Student: The target is the ChsH2 C-terminal OB-fold domain-containing protein from Mycobacteriaceae.

Target sequence: MSALIAQDLFRVEGERAVLLGSRRTSVGVVKFPAERPELFDARPEIQRDIVPVELSTTGTLFTYTTQEFAPPLPYRGDRSPEHFQPYIVGYIELPEGLLVETLIVGVNAGDLRIGQPMRSTTTTVRFTDGQDYLTYAFTPA

Starting minibinder: MFKLKFRRMSPAAKLAYMEQFYFMLERNIDHFNEEALERFRRLYRELKKQAPGLSPELRGYYDRIVAILERRFR

This is the structural model for those sequences.
Amino acid sequence: MSALIAQDLFRVEGERAVLLGSRRTSVGVVKFPAERPELFDARPEIQRDIVPVELSTTGTLFTYTTQEFAPPLPYRGDRSPEHFQPYIVGYIELPEGLLVETLIVGVNAGDLRIGQPMRSTTTTVRFTDGQDYLTYAFTPA
Amino acid sequence: MFKLKFRRMSPAAKLAYMEQFYFMLERNIDHFNEEALERFRRLYRELKKQAPGLSPELRGYYDRIVAILERRFR
Repeated sequence: MSALIAQDLFRVEGERAVLLGSRRTSVGVVKFPAERPELFDARPEIQRDIVPVELSTTGTLFTYTTQEFAPPLPYRGDRSPEHFQPYIVGYIELPEGLLVETLIVGVNAGDLRIGQPMRSTTTTVRFTDGQDYLTYAFTPA
Repeated sequence: MFKLKFRRMSPAAKLAYMEQFYFMLERNIDHFNEEALERFRRLYRELKKQAPGLSPELRGYYDRIVAILERRFR
């Protein structure tokens, strides 16, 4: 199995990425990436209020962009001039009431429609060390 | 668009969603496809018609969102 780009962001379940978020139970707010109360100076009542949650693997396409140029380092992706390809960054609205910024794969930008069903998946990205890492992505459902 | 769902959110949920929306716009305003730009242009027009009664925290993100959209669409 390829190394994960970030173990605390998602786990793999079959062909899907399951995003790892958090919920503030007192107000029902869900966030991704997860709030990590152990990493900031949270009072005990706040720490008890924040629980981990696995997020839905389906949602809807809220909006997207097309990136036509490789961004400067330390961007994670193929930077070869001969092999540069446009990539799609999109925002997926999940049933839990949040937007998730993600790569969109397995589709051409011209075939996307705002509001369409989307499902999680994984994709590989190549870092500057020449290694491939598995990350979460979304694709048309 | 997001107007109906947003109205039904709790105050805390509204703030979290508004924060995400602001950062999404701030990062991507120059890179959105035409379909998205049309939707954001309509949002900008609606925001200009009505000054909402927002809490101070929501007002902060609202003002930043309007500024981004105004700069893009004025």

Tutor: Every structure and outcome here comes from a computational prediction, with no assay behind it.

Student: What happens with glutamate in place of the binder's Phe23 and lysine in place of Arg39?

Tutor: The pair is predicted to be helpful, and this candidate becomes the parent sequence. Position 23 has no lasting contact with the target either way, and Lys39 rests against the target's Ile114 as arginine did. The binder's Tyr17 even loses its packing with the target's Leu99, so the contacts don't explain the gain.

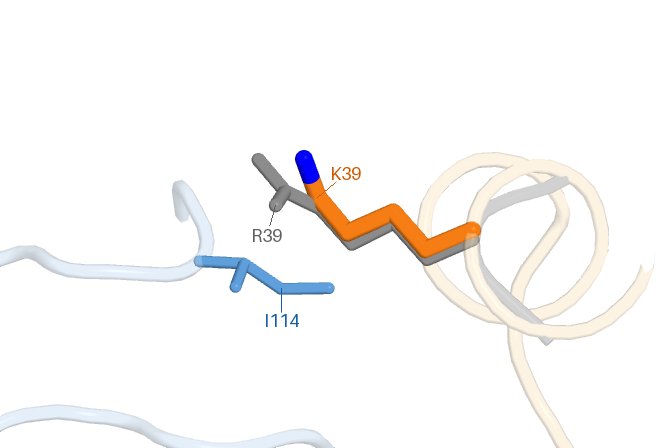
Lysine in place of Arg39 near the target's Ile114, with the old side chain gray, the new one orange and target residues blue. Here and below, any dashes link polar atoms that lie close in one sampled model; some don't hold up in repeat predictions, and the text doesn't count them.

Student: And asparagine in place of the binder's Phe32?

Tutor: It is predicted to bind far worse, so the parent stays. This loop residue trades packing against the target's Thr63 for a hydrogen bond to it, while the binder's Phe40 settles against that threonine. A small polar group probably cannot make up for the ring's broad nonpolar surface.

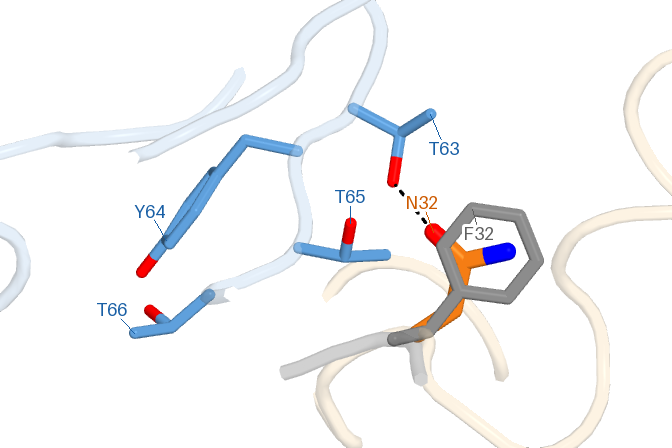
Asparagine in place of the binder's Phe32, with the target's Thr63, Tyr64 and Thr65.

Student: What about tyrosine in place of Ala16 and phenylalanine in place of Tyr17?

Tutor: The calculation favors this candidate, and both swaps in the second helix join the parent sequence. Ala16 only grazed the target's Val29, whereas Tyr16 lies against Val29, Lys31 and Leu98 and hydrogen-bonds to the backbone of the target's own Phe32. Phe17 turns glancing contacts with the target's Phe62 and Leu99 into real packing, and the binder's Ala12, Gln20 and Phe40 gain packing too. Both rings seem to suit these largely nonpolar surfaces, though their shares can't be separated.

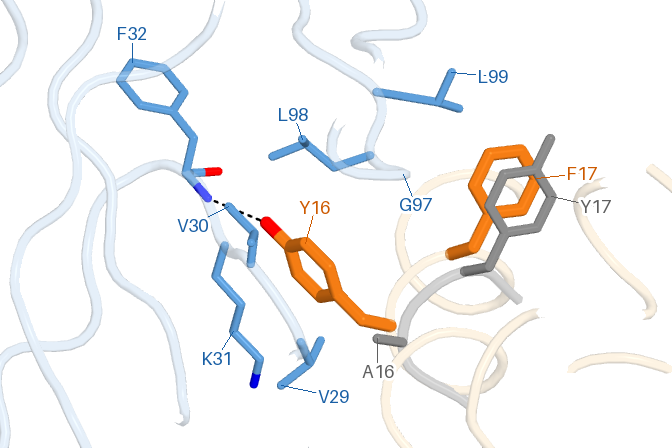
Tyrosine in place of Ala16 and phenylalanine in place of Tyr17, with target residues including Val29, Lys31, Leu98 and Leu99.

Student: How does histidine do in place of Lys5?

Tutor: The predicted effect is strongly negative, and the swap is dropped. From the first helix, Lys5 forms a salt bridge with the target's Glu93, which the shorter, mostly uncharged histidine only brushes. The binder's Asn33 also loses its hydrogen bond to the backbone of the target's Tyr64. Losing the charge pair is a plausible cause.

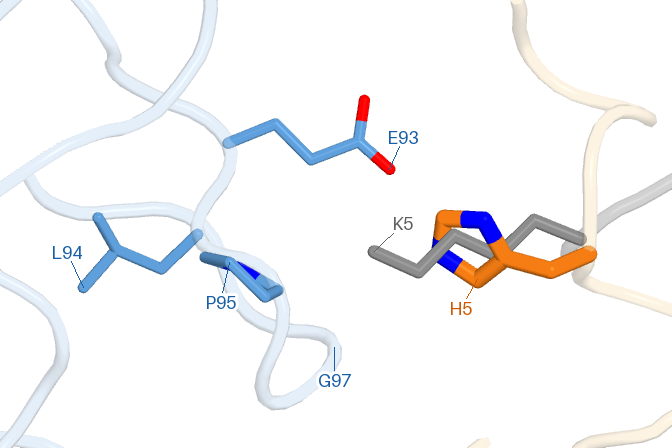
Histidine in place of Lys5, with the target's Glu93, Leu94, Pro95 and Gly97.

Student: Suppose we put glutamate in place of Tyr16.

Tutor: That makes a poorer predicted binder, so tyrosine stays. Glutamate still reaches the target's Val29 and Lys31 but gives up Leu98 and the backbone hydrogen bond, and the binder's Ala12 and Gln20 lose packing. The ring's size and hydroxyl seem to matter more than an opposite charge near Lys31.

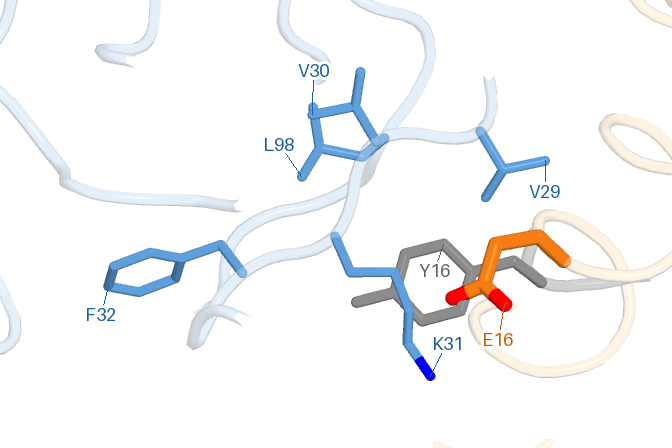
Glutamate in place of Tyr16, with the target's Val29, Lys31, Phe32 and Leu98.

Student: What of methionine in place of Lys3 and leucine in place of the binder's Phe32?

Tutor: Together they are predicted to be very harmful, and neither is kept. Position 3 has no regular target contact with either residue. Leucine only skims the target's Thr63 and Thr65, where phenylalanine sat snugly, and the binder's Phe40 loses Thr63. Being hydrophobic may not be enough at position 32, but the other swap could also contribute.

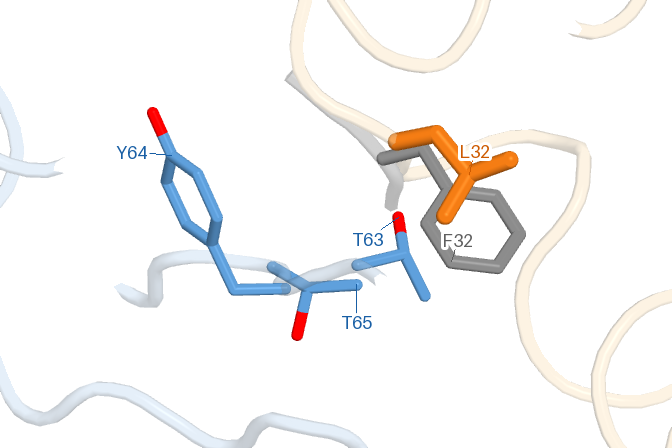
Leucine in place of the binder's Phe32, with the target's Thr63, Tyr64 and Thr65.

Student: And glutamate in place of Phe21?

Tutor: The calculation strongly disfavors it, so the parent is unchanged. Phe21 lies against the target's Phe62, and with glutamate the binder can't be placed reliably, leaving no new contacts to read. Presumably a charge is a poor substitute where aromatic rings met.

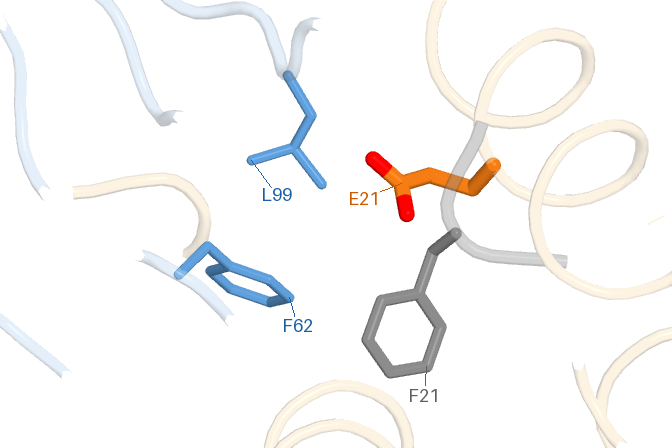
Glutamate in place of Phe21, with the target's Phe62 and Leu99.

Student: What does valine do in place of Met24?

Tutor: It is predicted to bind much worse and is set aside. Methionine spans the target's Phe62, Thr63 and Tyr91, while short, branched valine reaches only Tyr91. The binder's Met9 and Phe17 gain contacts, but the Lys5 salt bridge and Tyr16 hydrogen bond disappear. This suggests that methionine's reach helps seat the whole binder.

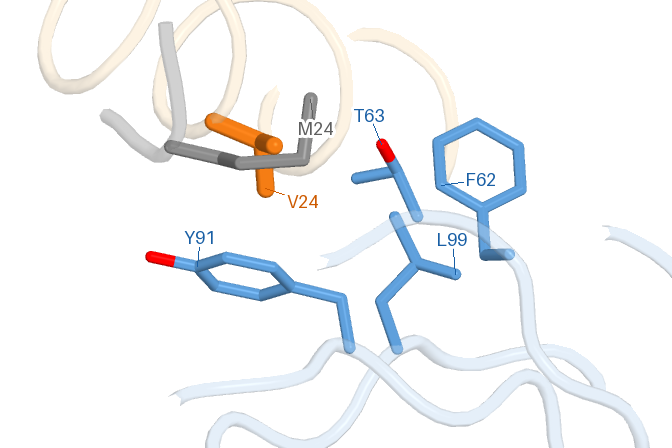
Valine in place of Met24, with the target's Phe62, Thr63, Tyr91 and Leu99.

Student: How about tyrosine in place of Gln20 and threonine in place of the binder's Phe32?

Tutor: This is a far poorer predicted binder, and the parent stands. Gln20 touches the target's Leu99 and hydrogen-bonds to its backbone, while the binder's Phe32 covers Thr63 and Thr65. The candidate's position on the target is too uncertain to say what replaces those contacts, and either swap could be responsible.

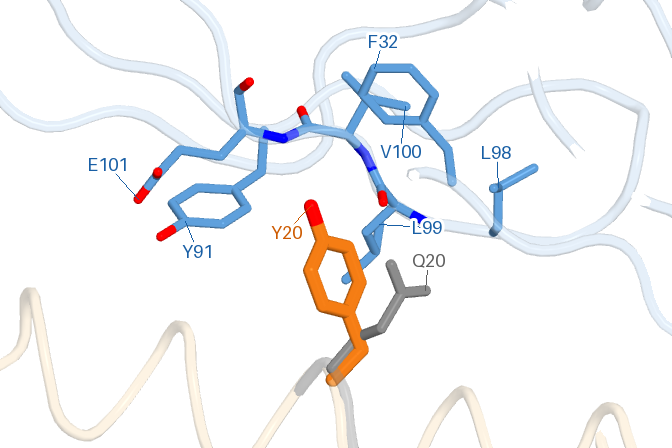
Tyrosine in place of Gln20, laid onto the parent's pose, with target residues including Leu98, Leu99 and Glu101.

Student: And glycine in place of Ala36?

Tutor: The predicted effect is positive, and Gly36 enters the parent sequence. Alanine, in the third helix, only lightly touched the target's Thr63, Tyr64 and Ile114, and glycine merely brushes Thr63 and Ile114. Nearby, however, the binder's Lys39 now lies against the target's Phe62 and hydrogen-bonds to its backbone. Glycine usually costs helix stability, but removing the methyl group may let this helix settle closer.

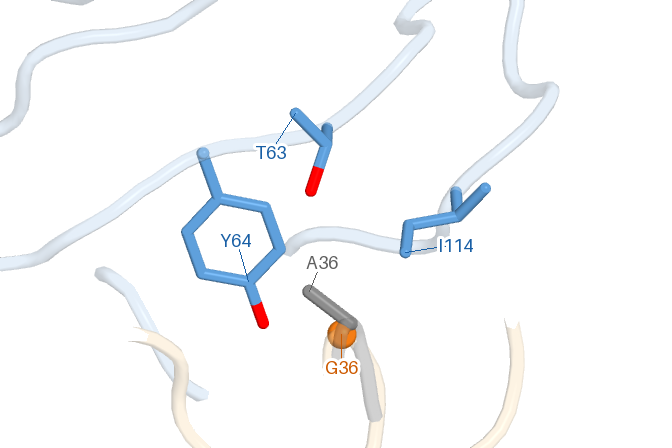
Glycine in place of Ala36, with the target's Thr63, Tyr64 and Ile114.

Student: What about tyrosine in place of His31?

Tutor: It is predicted to be very harmful, so histidine remains. Tyrosine presses against the target's Thr65, which histidine only grazed from its loop, but the binder's Phe17 loses the target's Phe62. Perhaps the larger ring shifts the binder, buying a local contact at the cost of one elsewhere.

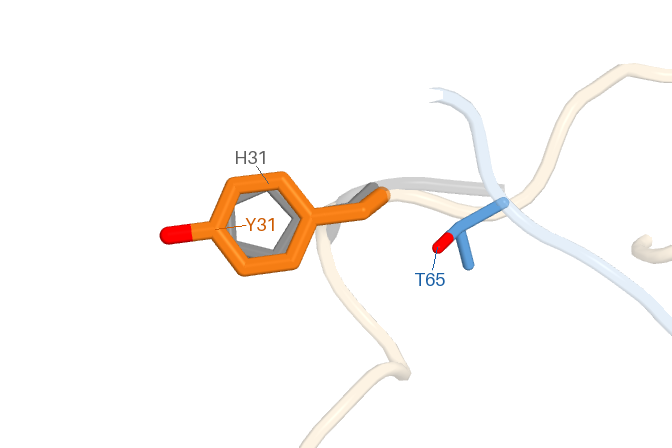
Tyrosine in place of His31, with the target's Thr65.

Student: And asparagine in place of Gln20, together with tyrosine in place of His31?

Tutor: The pair is heavily disfavored by the calculation and is not kept. No dependable bound arrangement emerges. The shorter asparagine might miss the backbone of the target's Leu99, but Tyr31 alone already does badly, so this says little about position 20.

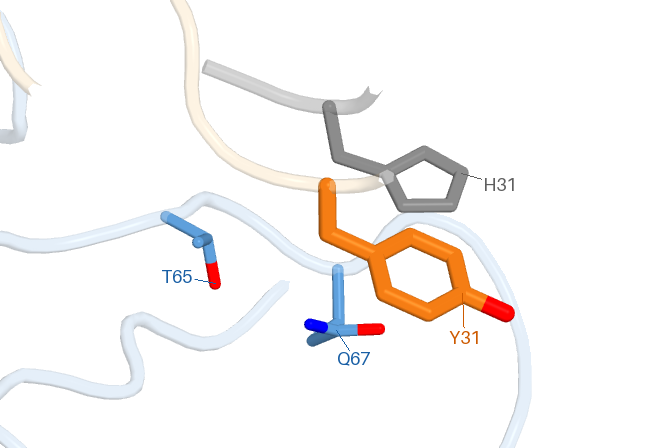
Tyrosine in place of His31, with the target's Thr65 and Gln67.

Student: What comes of proline in place of Ala12 and aspartate in place of Asn28?

Tutor: The candidate is predicted to bind worse, and the parent carries on. Proline keeps the target's Val27 but loses Val29. Aspartate preserves asparagine's packing with the target's Thr65 and hydrogen bond to Tyr91, yet brings a negative charge close to Glu101. Lost packing or repulsion could outweigh a new backbone hydrogen bond between the binder's Asn33 and the target's Tyr64.

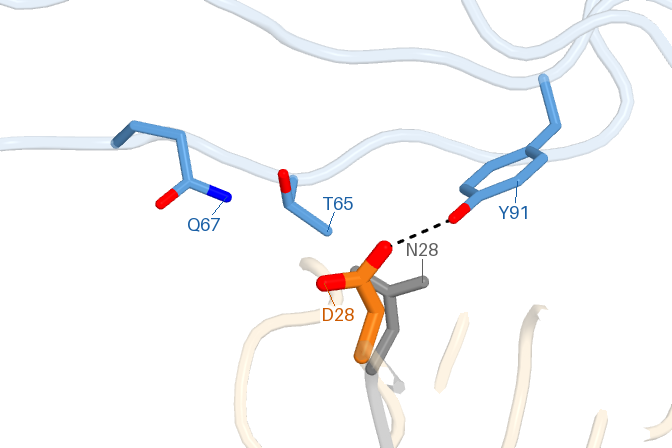
Aspartate in place of Asn28, with the target's Thr65, Gln67 and Tyr91.

Student: How does leucine fare in place of Phe21?

Tutor: Its predicted effect is sharply negative, so phenylalanine stays. Leucine still meets the target's Phe62, and the binder's Phe32 gains Tyr64, while its Ser10 loses a hydrogen bond to the backbone of the target's Val27. These changes hardly explain so large a drop. Since glutamate also does badly here, the flat aromatic shape may be what counts.

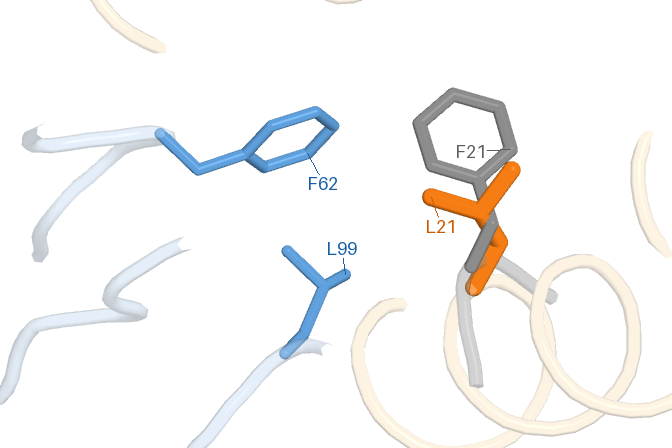
Leucine in place of Phe21, with the target's Phe62 and Leu99.

Student: And leucine in place of Phe21 with aspartate in place of Asn28?

Tutor: That too is a much poorer predicted binder, and it is discarded. Both residues keep their predecessors' contacts, but Asp28 again sits near the target's like-charged Glu101. The binder's Phe32 gains Tyr64, while Lys39 loses its backbone hydrogen bond to Phe62. Leucine alone causes a large drop, so aspartate's share is unclear.

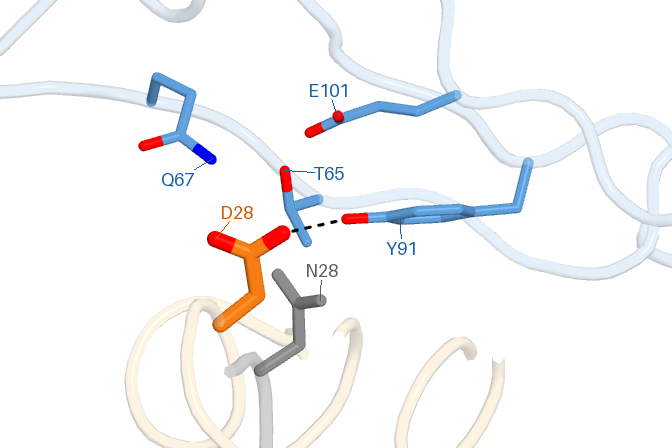
Aspartate in place of Asn28, with the target's Thr65, Gln67, Tyr91 and Glu101.

Student: What about asparagine in place of Lys3?

Tutor: The calculation strongly disfavors it, and lysine is retained. Neither residue holds a contact with the target, and the only loss is between the binder's Ala12 and the target's Val29. The contacts leave this result largely unexplained, which is another reason not to blame Leu32 alone for the earlier pairing with Met3.

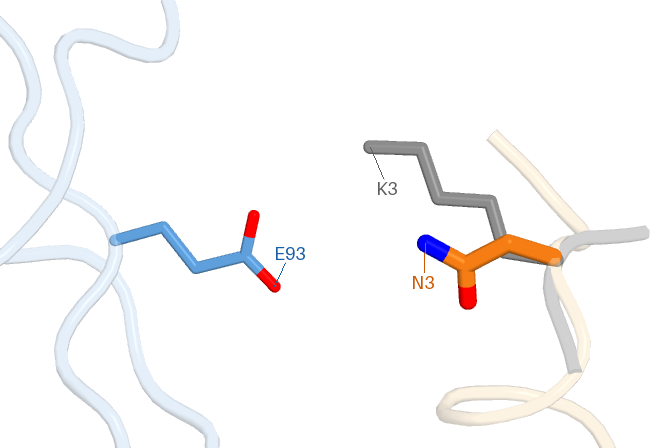
Asparagine in place of Lys3, with the target's Glu93.

Student: And arginine in place of Lys5 with tyrosine in place of Phe6?

Tutor: They are predicted to be harmful, so the parent holds. Arginine keeps the positive charge but loses the salt bridge, only skimming the target's Glu93 and Pro95. Position 6 stays out of regular contact. As with histidine, lysine's fit to Glu93 may be what is missing, though Tyr6 could play a part.

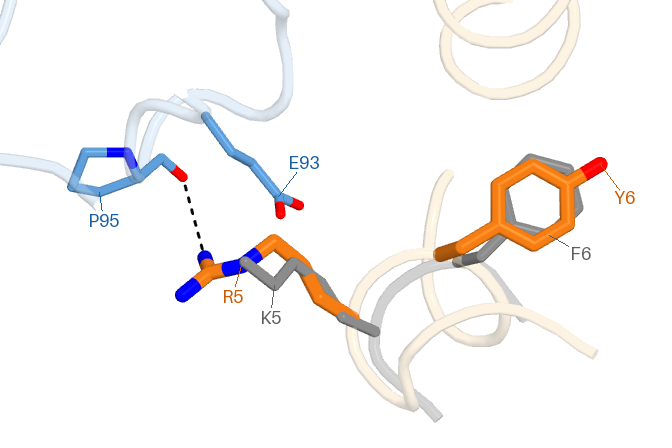
Arginine in place of Lys5 and tyrosine in place of Phe6, with the target's Glu93 and Pro95.

Student: What happens with isoleucine in place of Met24 and leucine in place of Lys39?

Tutor: This candidate is predicted to bind far worse and is dropped. Isoleucine keeps the target's Tyr91 and adds Leu99 but, like valine, misses Phe62 and Thr63. Leu39 keeps Ile114 while losing lysine's packing and hydrogen bond with Phe62. The binder's Ala12 and Tyr16 also lose contacts. Both swaps give up Phe62, so either may contribute.

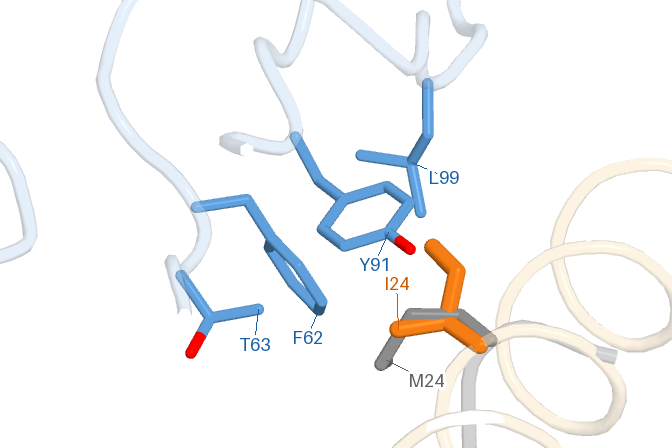
Isoleucine in place of Met24, with the target's Phe62, Thr63, Tyr91 and Leu99.

Student: Which design is best overall?

Tutor: The parent sequence carrying Tyr16, Phe17, Glu23, Gly36 and Lys39. It is predicted to bind far better than the start, with a confidently modelled interface.

Final sequence: MFKLKFRRMSPAAKLYFMEQFYEMLERNIDHFNEEGLEKFRRLYRELKKQAPGLSPELRGYYDRIVAILERRFR

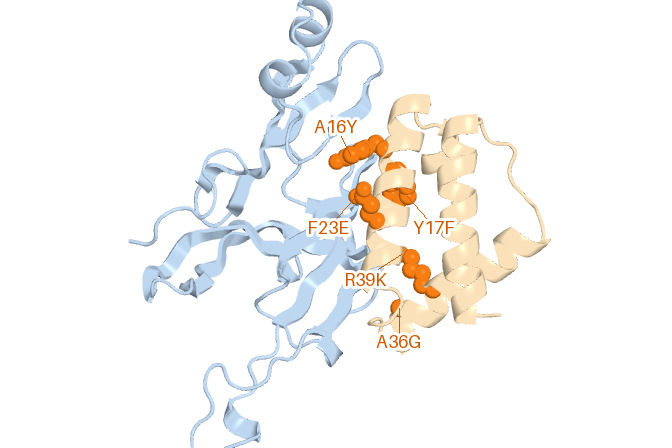
The final complex, with the target pale blue, the binder pale orange and side chains that differ from the start as orange spheres.

Student: So what does this target want from a binder?

Tutor: The predictions favor nonpolar coverage of its strands around Phe62, Thr63 and Leu99, supplied by phenylalanines at binder positions 17, 21, 32 and 40 and a long, flexible methionine at 24. They also favor tyrosine at 16, bridging the target's Val29 and Leu98, and glycine at 36, which seems to let Lys39 reach Phe62.

Among polar contacts, the modelled design pairs Lys5 with the target's Glu93, Arg27 with Glu101, Gln20 with the Leu99 backbone and Asn28 with Tyr91, though only the lysine is swapped on its own. The calculations argue against smaller or polar replacements at binder positions 16, 21 and 32, branched residues at 24, tyrosine at 31 and, less certainly, negative charge at 28. They also favor keeping Lys3, even without a clear contact to explain why.